The target is the dinitrogenase iron-molybdenum cofactor biosynthesis protein from Eubacteriales.

Target sequence: MKIAIPSEGKELGSPVCRFFGRTSFFIIADTDTLEFQVLDNDASAAQGGAGVKAAQTVADSGVQAVVTFHCGENAAEVLEGADIKLYKAVAGTIAELIEKYKNGVLQELTEIHPGYHDHG

Starting nanobody, numbered sequentially along its chain: QVQLVESGGGLVQPGGSLRLSCAASGIILSDYYPGWYRQAPGKQRELVARSVTDSYSEYADSVKGRFTISRDNDKSTVYLQMNSLKPEDTAVYYCNILPKRAGPEWSSTSWGQGTQVTVSS

All structures and binding effects described here are computed rather than measured.

The first candidate is T109S, in the binder's CDR3. Benchmarked against the starting design, it ranks higher for predicted binding. Threonine only grazes target E35, whereas serine hydrogen-bonds to it through both backbone and side chain. Losing the methyl group may let the hydroxyl settle closer to the carboxylate. Elsewhere, binder Y37 gains a hydrogen bond to the backbone of target T33, and binder Y56 shifts its packing from target E99 to E96. T109S becomes the baseline, the design on which further substitutions are made.

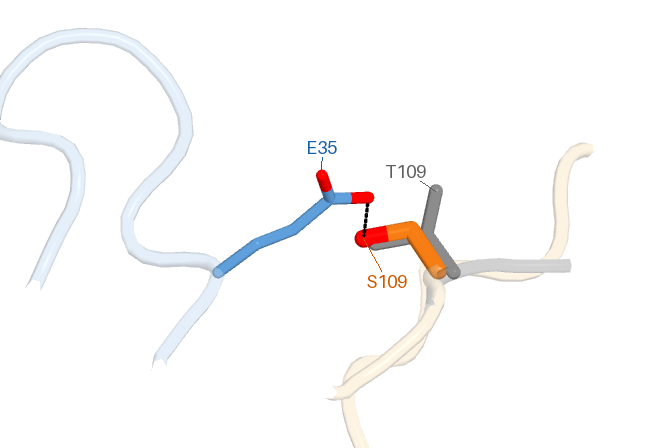
T109S beside target E35, with the old side chain gray, the new one orange and the target blue. Each close-up shows one of several predicted models, with close polar atoms joined by dashes; some don't hold up in repeat predictions, and the text doesn't count them.

Next comes A102K, also in CDR3. Its modelled affinity appears far lower than the baseline's. Alanine rests against target F36, but with lysine the binder has no reliable placement. A long, charged side chain plausibly suits this aromatic neighbor less well than a methyl group does.

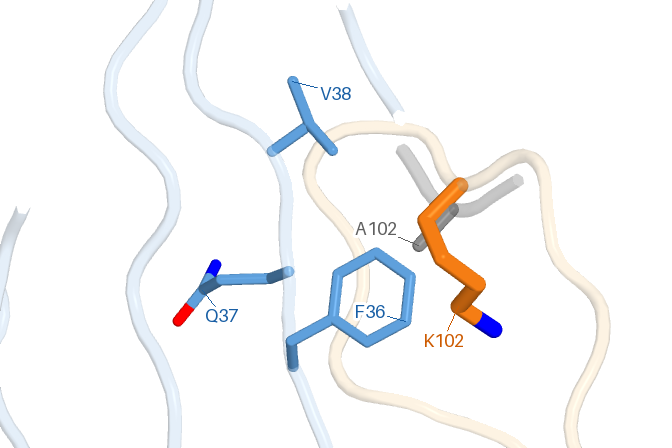
A102K with target F36, Q37 and V38.

Y56F+P104D pairs a CDR2 substitution with one in CDR3. Here the pair sharply lowers predicted binding. In the baseline, binder Y56 lies against target A95 and E96 and hydrogen-bonds to E99, while the backbone of binder P104 hydrogen-bonds to target Q37. The candidate yields no trustworthy complex, and this comparison alone cannot separate the loss of a hydroxyl from the exchange of a rigid proline for an acid.

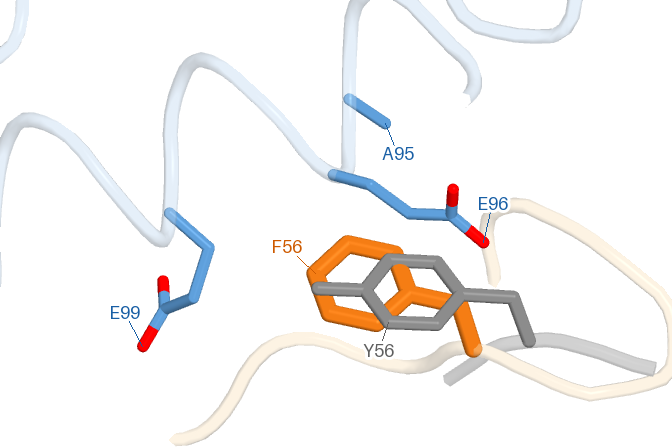
The Y56F substitution with target A95, E96 and E99.

A102H, set against the baseline, ranks far lower for computed binding. No dependable arrangement emerges to show what replaces alanine's contact with target F36. Histidine is mostly uncharged yet fares like lysine, suggesting that bulk or polarity is the difficulty, more than charge alone.

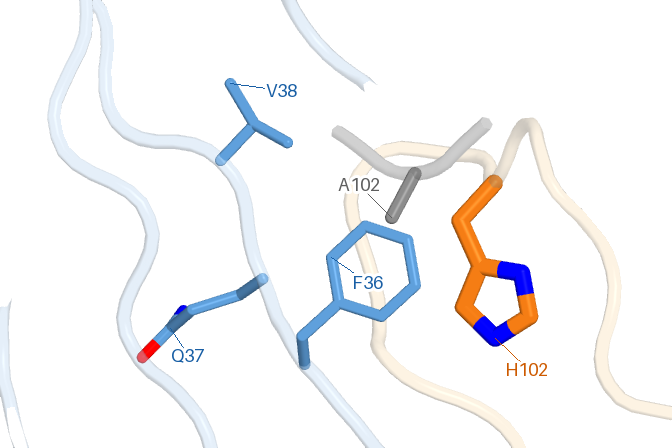
A102H laid onto the baseline's pose, near target F36, Q37 and V38.

With Y33M, in CDR1, predicted affinity seems to fall far below the baseline's. Tyrosine both leans on target L12 and hydrogen-bonds to its backbone. The methionine candidate cannot be positioned with confidence. Although hydrophobic, methionine offers neither a flat ring nor a hydroxyl, and either could matter.

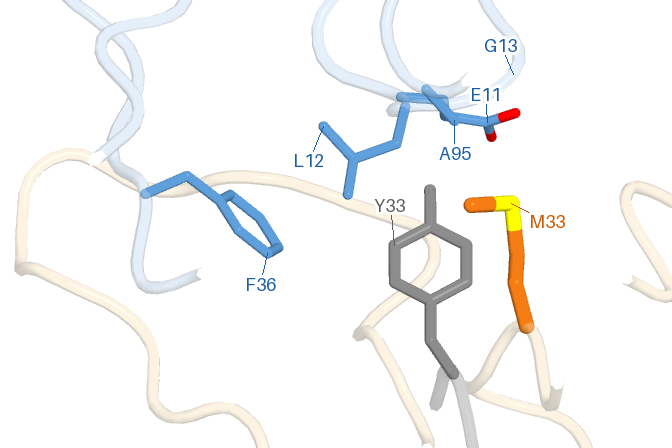
Y33M among target E11, L12, G13, F36 and A95.

The next candidate is G103S, in CDR3. Here the substitution greatly reduces expected binding. Glycine pairs its backbone with that of target V38, and with serine the bound geometry becomes uncertain. Glycine allows close approaches and backbone angles that other residues resist, so even a small side chain may disturb the pairing.

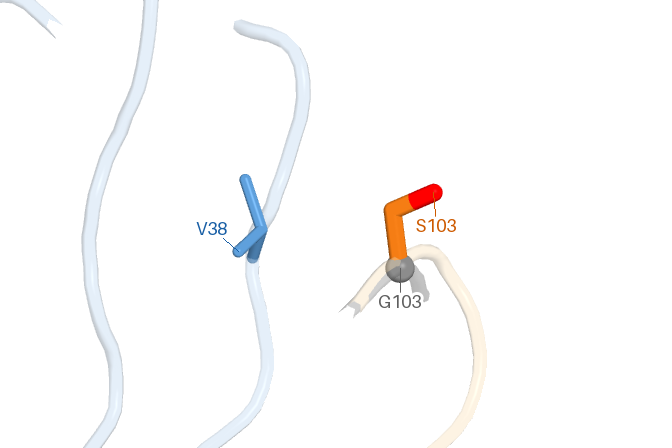
G103S beside target V38.

Benchmarked against the baseline, Y56D+S109R ranks far lower for predicted binding. It alters both the tyrosine on the target's A95 to E99 helix and the serine bonded to target E35, and no convincing complex results. Aspartate might be repelled by target E96 and E99, while arginine might be too large despite a charge complementary to E35. Their effects cannot be separated.

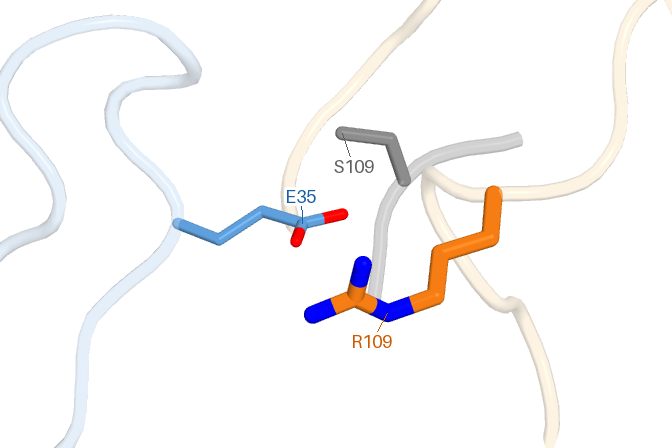
S109R laid onto the baseline's pose, beside target E35.

For Y56S, modelled affinity appears much weaker than the baseline's. Tyrosine's ring covers target A95 and E96 and carries its hydroxyl out to E99, whereas the serine candidate finds no clear placement. A hydroxyl on a short side chain apparently cannot replace the ring, whose loss could also have hurt the candidate containing Y56D.

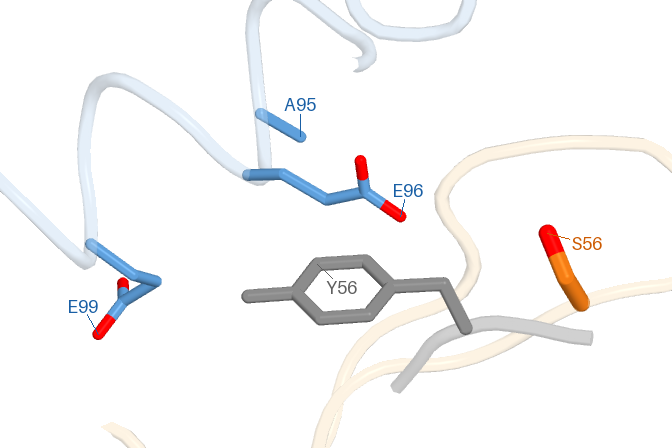
Y56S with target A95, E96 and E99.

Y56F is now tried alone. Here it raises predicted binding. Phenylalanine gives up the hydrogen bond to target E99 but lies against A95, E96 and E99 together, which suggests that the ring is the useful part. Binder Y37 gains a hydrogen bond to the backbone of target D32, while binder K64 loses a salt bridge to target E99. The result also points to P104D as the damaging half of the earlier pair, perhaps because proline shapes the loop. The baseline is now T109S+Y56F.

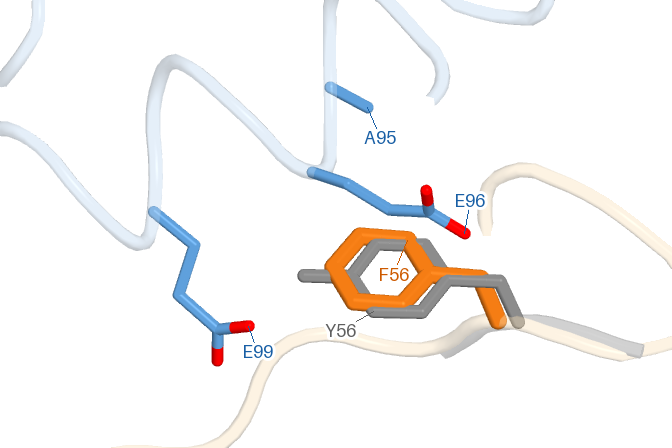
Y56F with target A95, E96 and E99.

Y33G ranks far below this baseline for computed binding. Glycine removes the whole side chain that touches target L12 and bonds to its backbone, and the binder's position becomes unreliable. Together with Y33M, this suggests a real need for tyrosine's shape or chemistry.

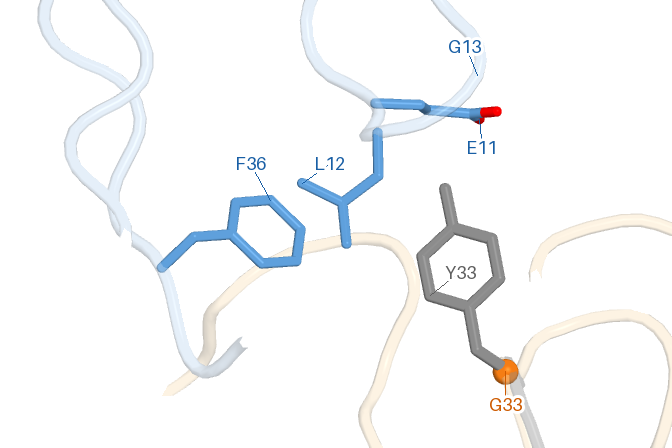
Y33G laid onto the baseline's pose, near target E11, L12, G13 and F36.

R50G, in CDR2, seemingly leaves predicted affinity far lower than the baseline's. Arginine lies against target L34, a reminder that long charged residues also supply packing surface. With glycine there is no credible complex to inspect. The lost surface, or added flexibility in the binder's strand, could be responsible.

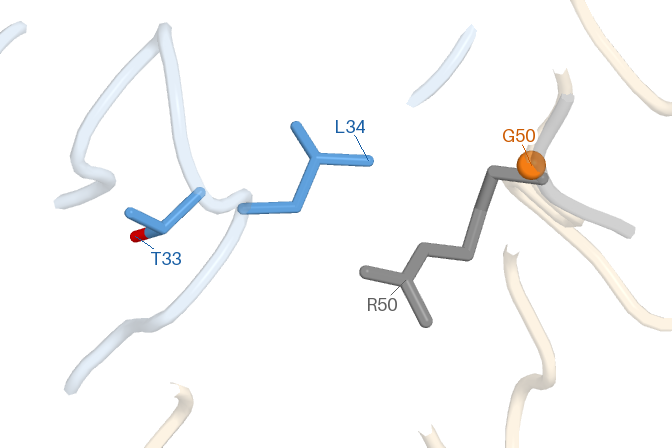
R50G laid onto the baseline's pose, near target T33 and L34.

E58F+P99S changes CDR2 and CDR3 together. Here the pair improves modelled binding. Binder E58 forms a salt bridge with target K102 but also sits near the like charge of target E99. Phenylalanine removes both attraction and repulsion, and nestles against target L34, E99 and K102. Binder position 99 only brushes target F36, as either proline or serine. The contacts therefore suggest F58 as the main contributor, though neither substitution is tested alone.

Nearby, binder Y33 gains contact with target F36 and binder L47 with target T33, while the backbone of binder S109 loses its hydrogen bond to target E35. Both substitutions join the baseline.

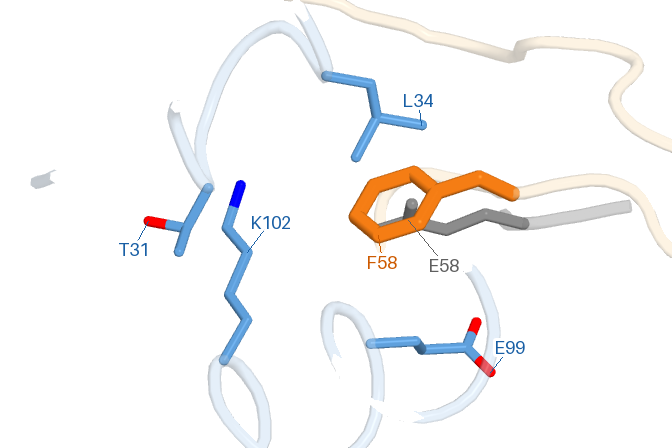
E58F with target T31, L34, E99 and K102.

Compared with that baseline, Y33I+V52S ranks far lower for predicted binding. Isoleucine still touches target L12 but loses tyrosine's hydrogen bond and its contact with target F36. In CDR2, valine sits against target L12 and A95, which serine scarcely reaches. Both substitutions thin the cover over a hydrophobic patch, so either or both may explain the drop.

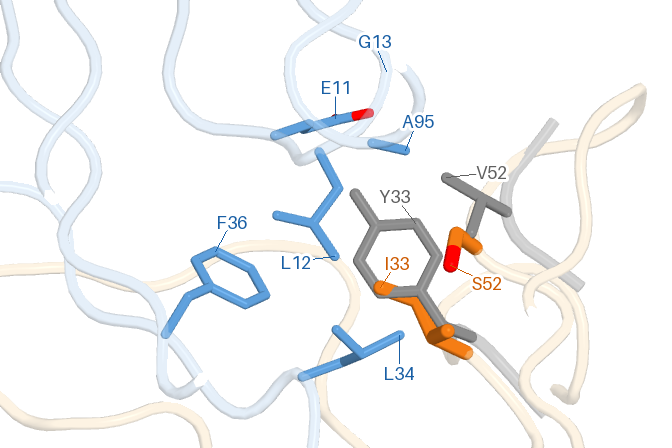
Y33I+V52S with target residues including L12, L34, F36 and A95.

For A102P, computed affinity appears lower than the baseline's. Proline keeps the contact with target F36 and adds V38, and binder R101 gains a salt bridge to target E11, so the contacts do not explain the decline. Proline's constrained backbone and missing amide hydrogen may suit the loop poorly, although this compact residue seems less disruptive than lysine or histidine.

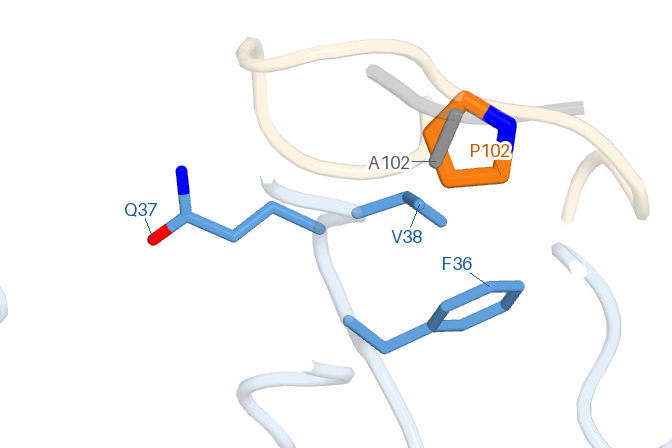
A102P with target F36, Q37 and V38.

A102P+G103S alters adjacent CDR3 residues. Here the combination lowers predicted binding steeply. Proline again touches target F36 and V38, but serine loses glycine's backbone hydrogen bond to V38 and makes no lasting contact. The drop exceeds that of A102P alone, supporting the inference that position 103 needs glycine.

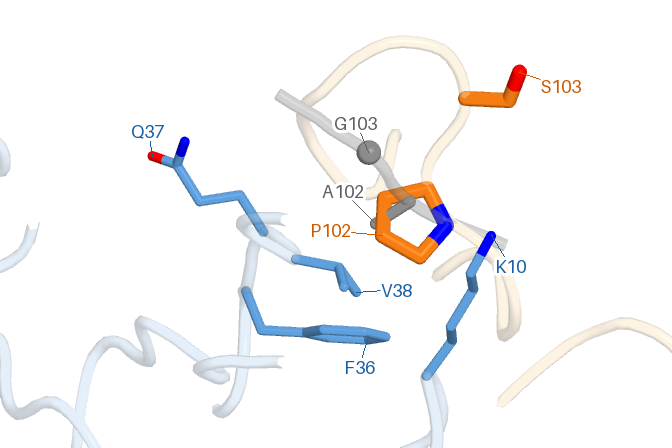
A102P+G103S with target K10, F36, Q37 and V38.

Benchmarked against the baseline, L98V+S107N, both in CDR3, ranks lower for expected binding. Leucine reaches target E35 and F36, while the shorter valine only skims E35. Asparagine preserves serine's packing and hydrogen bonds with target F36. Lost reach at position 98 is the likelier cause, but the pair does not isolate it.

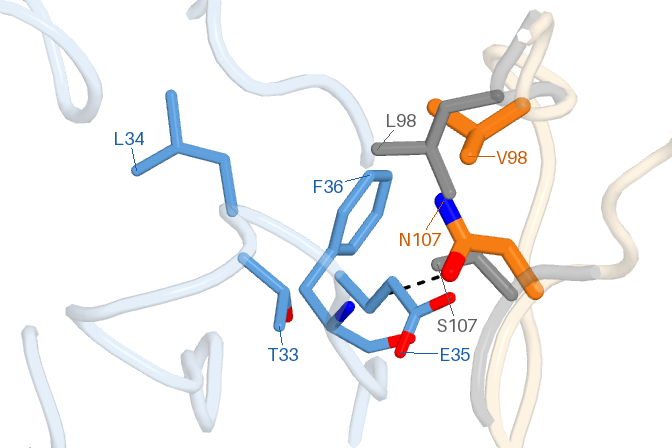
L98V+S107N with target T33, L34, E35 and F36.

The best design overall is Y56F+E58F+P99S+T109S, which ranks far above the start for predicted binding and has a confidently modelled interface.

Final sequence: QVQLVESGGGLVQPGGSLRLSCAASGIILSDYYPGWYRQAPGKQRELVARSVTDSFSFYADSVKGRFTISRDNDKSTVYLQMNSLKPEDTAVYYCNILSKRAGPEWSSSSWGQGTQVTVSS

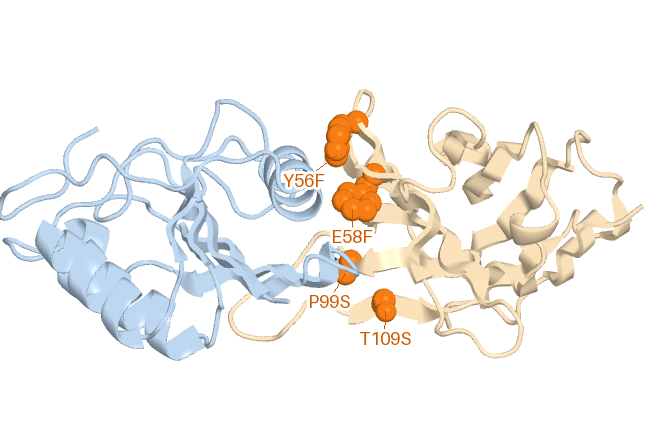
The final complex, with the target pale blue, the binder pale orange and side chains that differ from the start as orange spheres.

The predictions favor a binder whose CDR3 pairs with the target strand from F36 to V38 through the backbones of G103, P104 and S107. They prefer a small alanine at 102, glycine at 103 and proline over aspartate at 104. Serine is favored over threonine at 109, and leucine's reach at 98 probably helps. Binder W106 spreads over target K2, I28, A29 and E35 to Q37, and looks like an anchor, though it is never varied.

Outside CDR3, the predictions favor broad, largely aromatic packing. Binder Y33 covers target L12 and F36, with binder V52 against target L12 and A95 and binder R50 against target L34. Phenylalanine at binder 56, and probably at 58, suits the target helix from A95 to K102 despite its charged residues. The changes to avoid are bulk or proline at binder 102, a side chain at 103, loss of the ring at 33 or 56, and removal of the side chain at 50. Acidic residues facing target E96 and E99 also look unfavorable, though that evidence comes only from paired substitutions.